Q: What surface of the target does the binder cover?

A: The target is an RNA-binding protein from Bacillota, possibly a single domain of it. The site spans strands, neighbouring loops and part of a helix. All structures and outcomes here are computed rather than measured, with each effect reflecting how favorable a modelled interface looks.

Q: The binder is an antibody Fv, and the starting sequences are these.

Target: MIRPGSIVRPTAGQDQDRYFVVQSVEGCWVQLSDGRKRKLEHPKRKKLCHIQETGAVLEAAVTTNKQLRKALNSLGFVRTR

Starting design: VH: EVQLQQSGPELVKPGASVKISCKASGYTFTDHAMNWVKQSPEKSLEWIGEMNPGTGETTYNQNFKAKATLTVDQSSSTAYMQLKSLTSEDSAVYYCARMGIKIGFLRYLVMDVWGTGTTVTVSS VL: DIQMTQSPASLSASVGATVTITCRTSENVYNLLAWYQQRQGKSPQLLVYAASNLADGVPSRFSGSGSGTQYSLKINSLQSEDVARYYCQHLFIKPYTFGGGTQLEIK

Modelled complex:
């Protein structure tokens, strides 16, 4: 189940193939942040059906955009195709 | 190197209890939950439960709530599983397994290191 | 509980062949799926996590794929050391159930 802390990738759009953390789940919608363009303070809203889980989960100790960027960088740049 | 060394084989009578140990080395014991798995003689695998030594939280498969008790001793980095009221259906190989691959601030959910296994034989 | 249907239950193939083992789940597990190899008399060992990530030290002839309710483990260029029993497991919601296993033999 996608939940707060889940690491996901959008399947389409400008953010395709980038990693984001789920901050919240509200019905069929999720709030996504990457600590860069989509900072923790201003997450992006996406439909649940337009994201894919990676099986990774962010540790609870991460609370800042810098920590989030560092965590996501450890995944490297991955293209799904 | 991460290792999970389990206690040796047990031959026990019906109705007895057994306590299996799983000694962890090569990592910080409280950073990973410990899981337990039963492998039947028919080779099927069943998840028994999870014990998180960092939080103290324990979760059981409902099928094992009346059978198994999961504990830890942080000072010795050892996880334990007690099985009670043993029957022939409890004869199996039991594994401990570490939960999660931790990379920086990320954790992937998976049993990445398995213990050596403990054979329990309940005599009829 | 999520049911895991693993197929085939057994298979036999020649060295050098490509084989595929399938794991079907009763509901979406969101790529939270692992594959394990258990050689005769040994503990299980992780092959694949999060559906498609190879564990450290696993030969590249192994690969995992799938999404939703259908996942596969593929072994290219089968080797004699690949004789083992293979299991899938979901890690989505507790209990973390396993597939029934697939026994791989060399003919």
């Amino acid at each position: 189940m996608i939940r707060p802390g889940s690491i996901v990738r959008p399947t389409a759009g400008q953010d395709q193939d980038r990693y984001f953390v789920v901050q919240s789940v509200e019905g069929c919608w999720v709030q996504l942040s990457d600590g860069r363009k989509r900072k923790l303070e201003h997450p992006k809203r996406k439909k649940l059906c337009h994201i894919q889980e990676t099986g990774a989960v962010l540790e609870a100790a991460v609370t800042t955009n810098k920590q989030l960027r560092k965590a996501l960088n450890s995944l490297g740049f991955v293209r799904t195709r | 190197e991460v290792q999970l060394q389990q206690s040796g084989p047990e031959l026990v009578k019906p109705g007895a209890s057994v306590k299996i140990s799983c000694k962890a080395s090569g990592y910080t014991f409280t950073d990973h939950a410990m899981n337990w798995v039963k492998q039947s003689p028919e080779k099927s695998l069943e998840w028994i439960g999870e014990m998180n030594p960092g939080t103290g939280e324990t979760t059981y498969n409902q099928n094992f709530k009346a059978k198994a008790t999961l504990t830890v001793d942080q000072s010795s980095s050892t996880a334990y599983m007690q099985l009670k009221s043993l029957t022939s259906e409890d004869s199996a190989v039991y594994y401990c397994a570490r939960m999660g691959i931790k990379i920086g601030f990320l954790r992937y959910l998976v049993m990445d290191v398995w213990g050596t296994g403990t054979t329990v034989t309940v005599s009829s | 509980d999520i049911q895991m249907t693993q197929s085939p239950a057994s298979l036999s193939a020649s060295v050098g062949a490509t084989v595929t083992i399938t794991c079907r789940t009763s509901e979406n597990v969101y790529n939270l799926l692992a594959w394990y190899q258990q050689r005769q008399g040994k503990s299980p060992q992780l092959l694949v996590y999060a559906a498609s990530n190879l564990a450290d030290g696993v030969p590249s002839r192994f690969s995992g794929s799938g999404s939703g309710t259908q996942y596969s483990l593929k072994i290219n260029s089968l080797q004699s050391e690949d004789v083992a029993r293979y299991y899938c497991q979901h890690l989505f919601i507790k209990p973390y159930t396993f597939g029934g296993g697939t026994q791989l033999e060399i003919k």

Numbering is sequential along each chain. HC and LC mark the binder's heavy and light chains, and each trial is compared with the working design, the best so far. How do HC I103L, L106I and R107Y, all in CDR-H3, alter the interaction?

A: The predicted interaction is diminished. Neither the start nor this variant settles into a reliable pose, so contacts cannot say why.

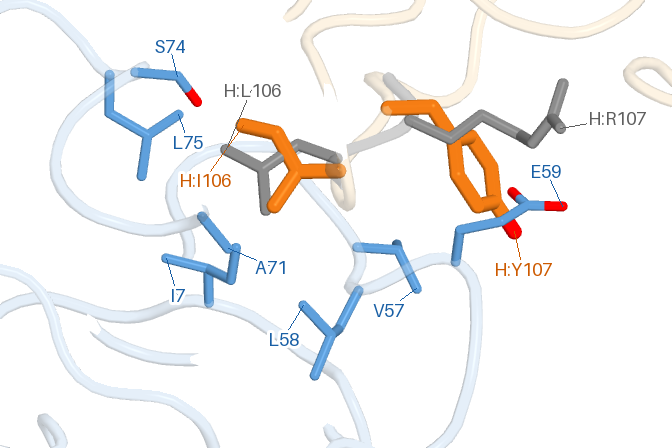
HC L106I and R107Y near target I7, V57, L58 and E59, with old side chains gray, new ones orange and target residues blue. Here and below, any dashes link polar atoms that lie close in one sampled model; a bond that most other predictions lack is treated as absent in the text.

Q: Would HC L106Y with LC L32N, in CDR-L1, bind less well than the working design?

A: Yes, it is predicted to bind less well. Both positions become more polar, but the binder's placement is too uncertain to offer an explanation.

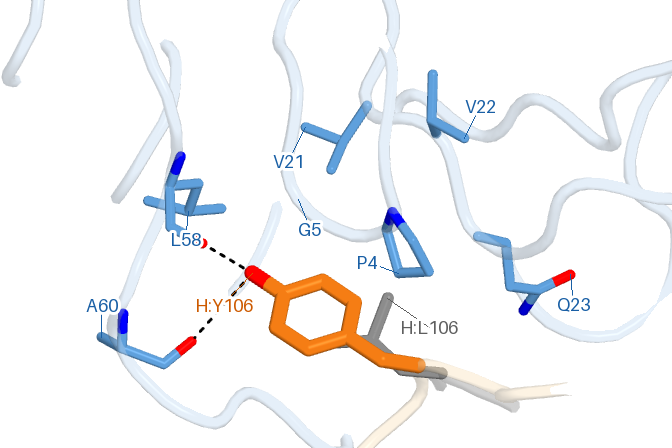
HC L106Y near target V21, V22 and L58, with the old binder laid onto the new pose.

Q: Is binding lost with HC L106T and LC F92Q, in CDR-L3?

A: Yes, predicted binding declines. Two hydrophobic side chains give way to polar ones, again without a trustworthy pose.

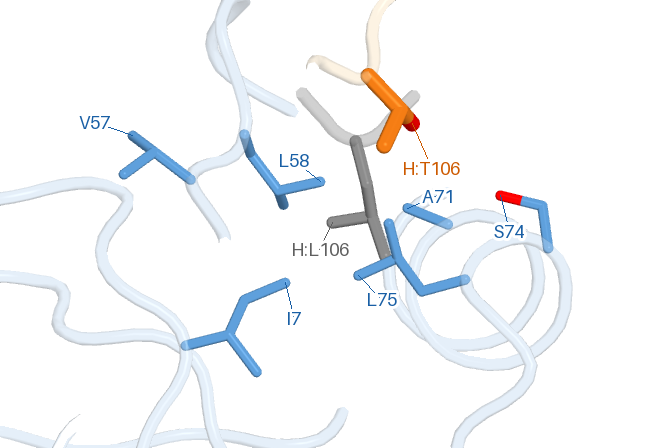
HC L106T near target I7, V57, L58 and L75.

Q: What do HC L106G and LC Y30F, in CDR-L1, do to the interaction?

A: They diminish it in the prediction. One removes a side chain and the other a hydroxyl, but the docking remains unresolved.

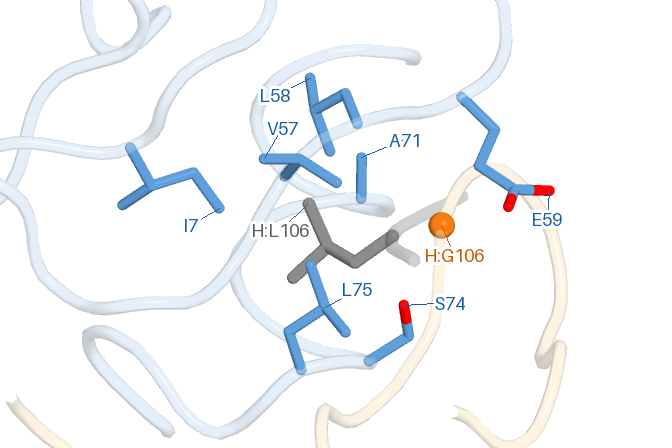
HC L106G near target I7, L58, A71 and L75.

Q: Would HC Y108E, in CDR-H3, bind less well?

A: Yes, it is expected to. An acid replaces an aromatic ring, with no dependable contacts to interpret. The start remains the working design.

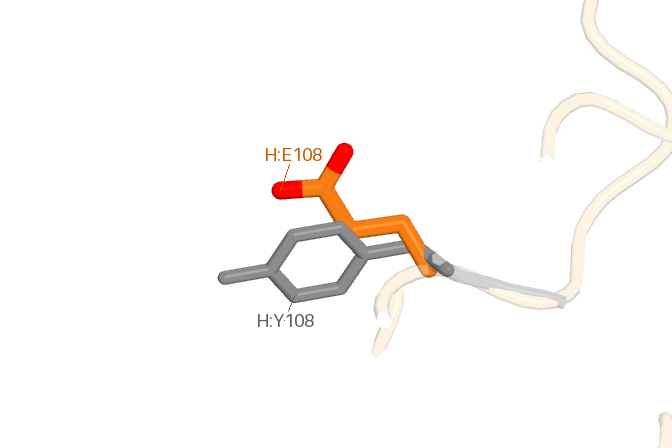
HC Y108E with the old binder laid onto the new pose and no target residue close enough to draw.

Q: Is binding lost with HC L106F?

A: No, predicted binding improves, and this becomes the working design. A defined pose appears, with the phenylalanine against target I7, A56, V57, L58, A71, L72 and L75. A large, wholly nonpolar ring probably fills this hydrophobic patch between strands and helix better than leucine. Tyrosine brought no such gain, though it carries a hydroxyl and came with another mutation.

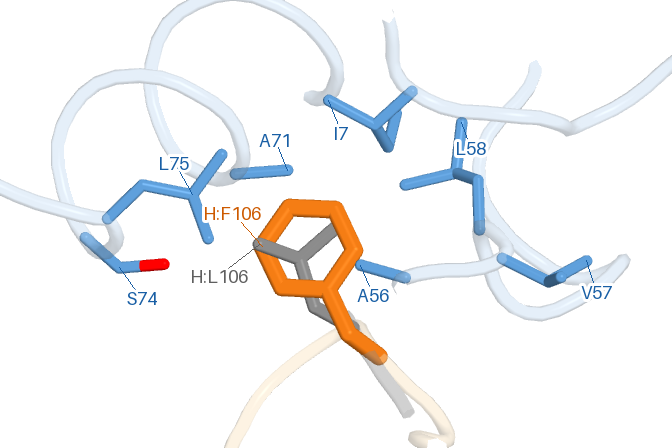
HC L106F among target I7, L58, A71 and L75.

Q: How do HC L109Y in CDR-H3, LC Y30P in CDR-L1 and LC L91Y in CDR-L3 alter the interaction?

A: The predicted interaction is greatly enhanced, and all three are carried forward. HC L109 only grazed target G55, and LC L91 had no stable contact. Both tyrosines now lie against G55 and form backbone hydrogen bonds with it, while HC Y109 also reaches V57. Glycine has no side chain, which may let the rings approach closely. LC position 30 trades target E53 for Y19 and F77, aromatic partners that suit proline's ring.

The pose also shifts. HC T55 meets target M1, HC Y108 meets L75, and HC R107 nears the like-charged R3. HC F105 leaves target K70 and A71, and HC F106 leaves I7. No single mutation can take the credit.

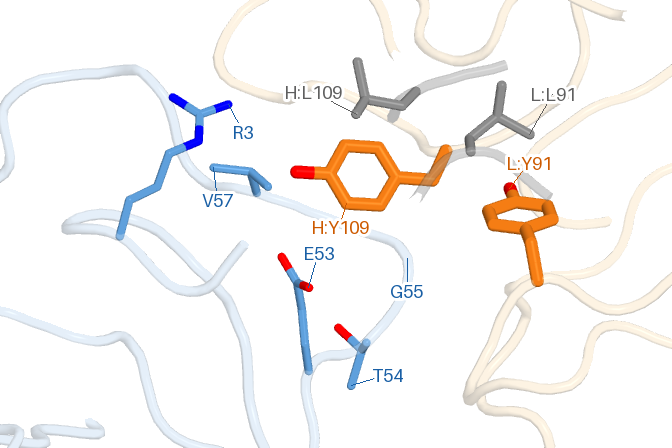
HC L109Y and LC L91Y around target T54, G55 and V57.

Q: Would HC Y108F and Y109Q with LC L32Q bind less well?

A: Yes, the prediction is weaker binding. HC F108 still touches target L75. HC Q109 keeps the backbone bond to G55 but loses V57, and LC Q32 keeps F77 but gives up G55 and A56. The reduced nonpolar packing is a plausible cause.

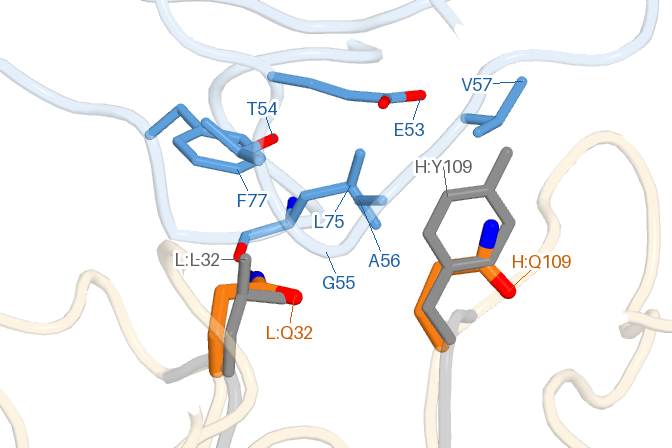
HC Y109Q and LC L32Q near target G55, A56, V57 and F77.

Q: Is binding lost with LC L32W and F92I?

A: Yes, predicted binding falls sharply. The tryptophan hydrogen-bonds to target Y19 and adds T54 and L75, but leaves F77. LC F92 had rested on target R9, Y19 and T54 and made a backbone bond to G55, whereas isoleucine merely brushes Q52 through G55. LC E27 loses its salt bridge to target R9, LC P30 leaves Y19, and HC T55 leaves M1. New contacts from HC F105 and F106 do not compensate. The paired change in bulk may unseat the light chain.

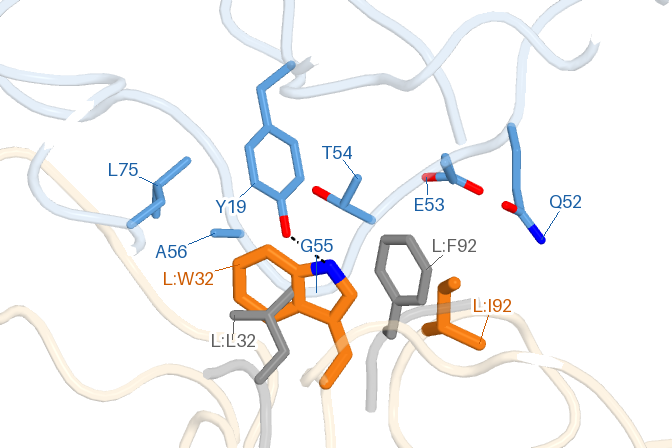
LC L32W and F92I near target Y19, T54, G55 and A56.

Q: What do HC F105L and Y108L, both in CDR-H3, do to the interaction?

A: They enhance it in the prediction, and both join the working design. HC L105 keeps the contact with target A60 and the backbone bond to E59, and adds L58. HC L108 keeps target L75 and adds A56, while HC F106 regains I7. Smaller neighbours may let that ring settle more fully, though the two mutations are not tested separately.

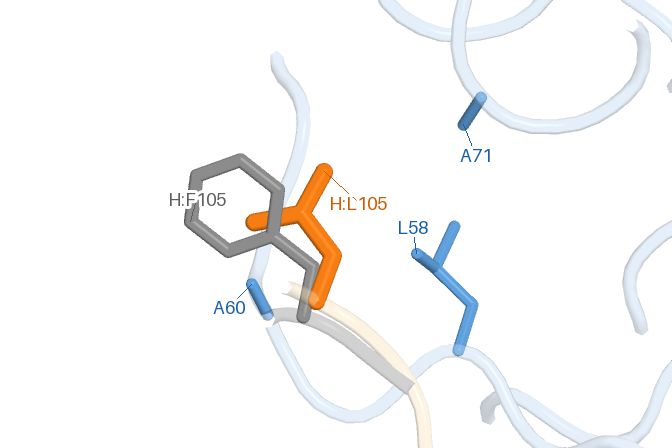
HC F105L beside target L58, A60 and A71.

Q: Would HC Y109W with LC Y91A bind less well?

A: Yes, less well by the prediction. Tryptophan keeps the tyrosine's contacts with target G55 and V57, but LC A91 loses its backbone bond and hardly reaches G55. That points to the missing LC ring, without clearing the tryptophan.

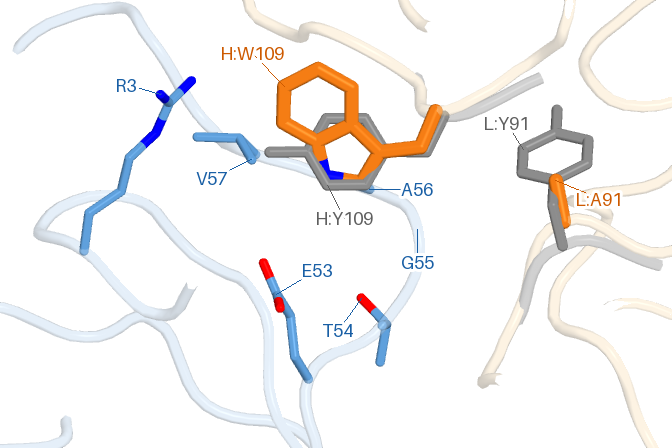
HC Y109W and LC Y91A around target G55, A56 and V57.

Q: Is binding lost with HC Y109V and LC Y96F, in CDR-L3?

A: Yes, modelled binding declines. Valine keeps the backbone bond to target G55 but, like glutamine earlier, misses V57. LC position 96 loses its faint touch on G55. Together these trials suggest that the backbone bond cannot make up for lost side-chain packing.

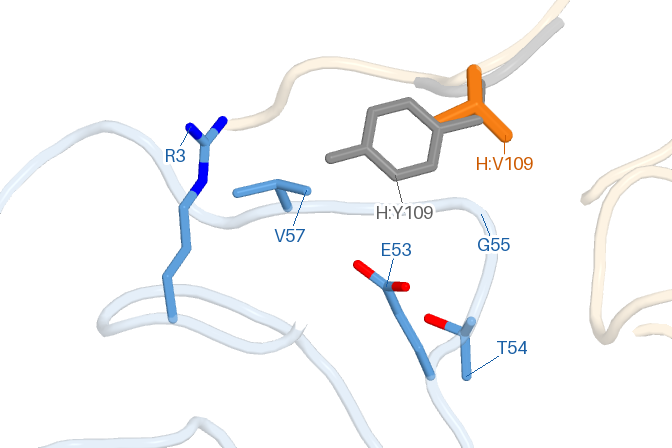
HC Y109V near target G55 and V57.

Q: How do HC F106D and L108I alter the interaction?

A: The predicted interaction is greatly diminished, and the pose is no longer reliable. HC F106 had covered target I7, L58, A71 and L75, with HC L108 on A56 and L75. Burying a charge in that greasy patch would be costly, making aspartate the likelier cause, though isoleucine may contribute.

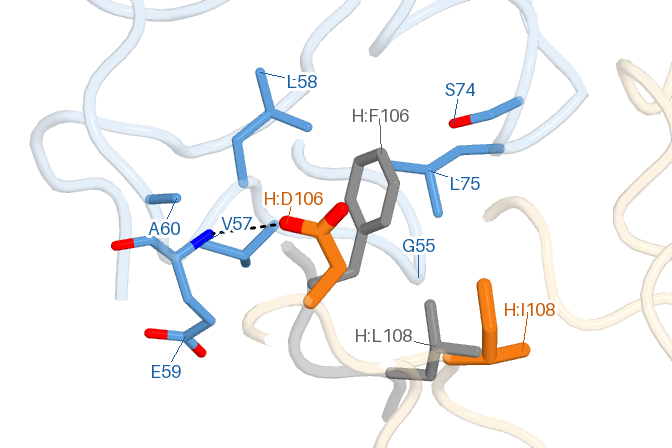
HC F106D and L108I near target V57, L58 and L75.

Q: Would LC N31K, in CDR-L1, bind less well?

A: No, it is predicted to bind about as well, and it is not kept. Asparagine skimmed target L75 and G76. Lysine lies against L75, and LC N28 gains T80, but these added contacts appear to matter little.

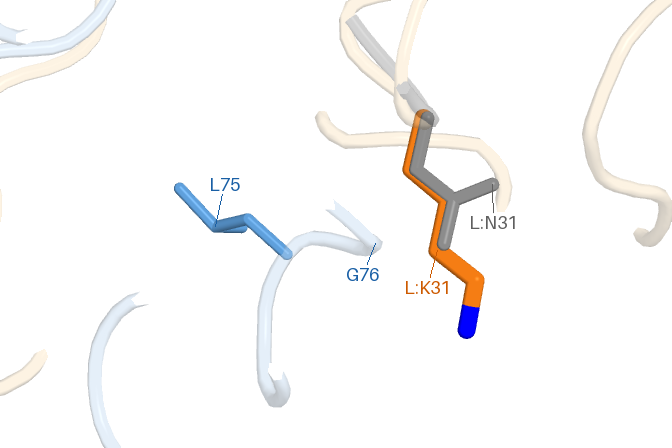
LC N31K beside target L75 and G76.

Q: Is binding lost with HC L105I, R107N and L108F?

A: Yes, predicted binding declines. Positions 105 and 108 keep their partners. HC N107 retains the backbone bond to target V57 and escapes the like-charged R3, but its salt bridge to E59 becomes a neutral hydrogen bond. HC Y109 gains a hydrogen bond to target E53, while HC F106 loses I7. The lost charge pair or a poorer fit around HC F106 could be responsible.

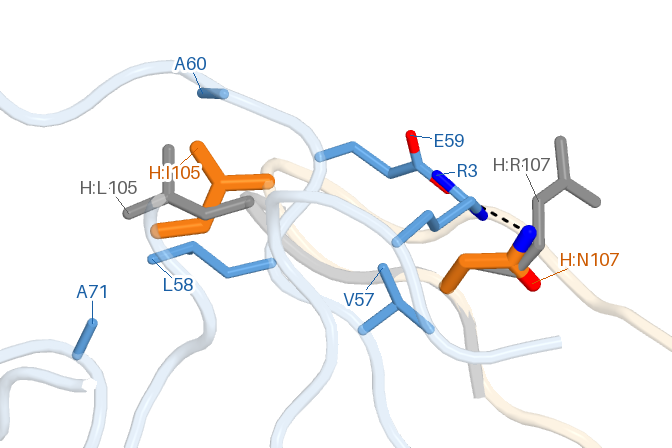
HC L105I and R107N near target R3, L58, E59 and A60.

Q: What do HC T55E, in CDR-H2, and HC L105M do to the interaction?

A: They leave the predicted interaction about the same, so neither is kept. Glutamate touches target M1 as threonine did. Methionine keeps L58 and the backbone bond to E59, and exchanges packing on A60 for a backbone bond there and contact with A71. Both positions seem to allow some variation.

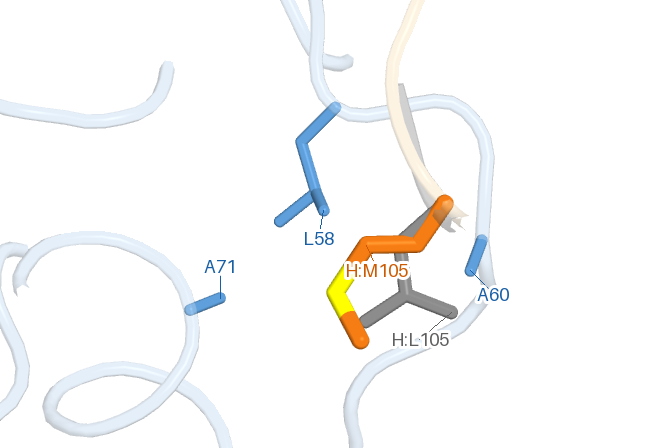
HC L105M beside target L58, A60 and A71.

Q: Which design is best overall?

A: The one carrying HC F105L, L106F, Y108L and L109Y with LC Y30P and L91Y. It has a confident modelled interface and is predicted to bind far better than the start.

Final design: VH: EVQLQQSGPELVKPGASVKISCKASGYTFTDHAMNWVKQSPEKSLEWIGEMNPGTGETTYNQNFKAKATLTVDQSSSTAYMQLKSLTSEDSAVYYCARMGIKIGLFRLYVMDVWGTGTTVTVSS VL: DIQMTQSPASLSASVGATVTITCRTSENVPNLLAWYQQRQGKSPQLLVYAASNLADGVPSRFSGSGSGTQYSLKINSLQSEDVARYYCQHYFIKPYTFGGGTQLEIK

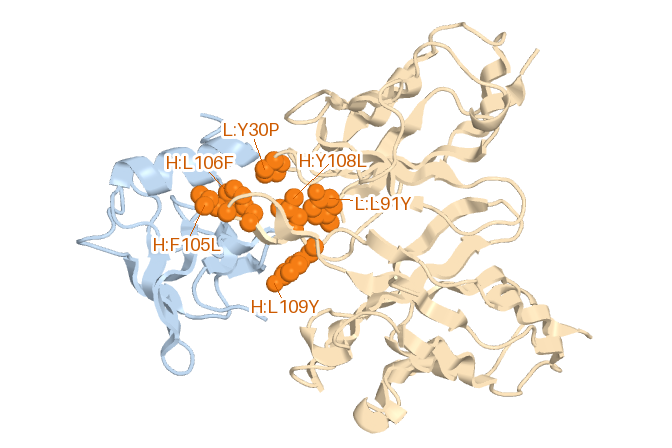
The whole final complex, with the target pale blue, the binder pale orange and side chains that differ from the start as orange spheres.

Q: What does this target want from a binder?

A: The predictions favor phenylalanine at HC 106, seated on target I7, L58, A71 and L75, with leucines at HC 105 and 108. Methionine also appears tolerated at 105. They favor backbone hydrogen bonds to target G55, V57 and E59, with tyrosines at HC 109 and LC 91 closing around G55. LC P30, L32 and F92 supply nonpolar cover for target Y19 and F77, while HC R107 and LC E27 pair with target E59 and R9.

The predictions argue against small or charged residues at HC 106, shrinking the rings around target G55, and making LC 32 polar or much bulkier. Most of those warnings come from combined mutations, so they are less certain than the preference for HC F106.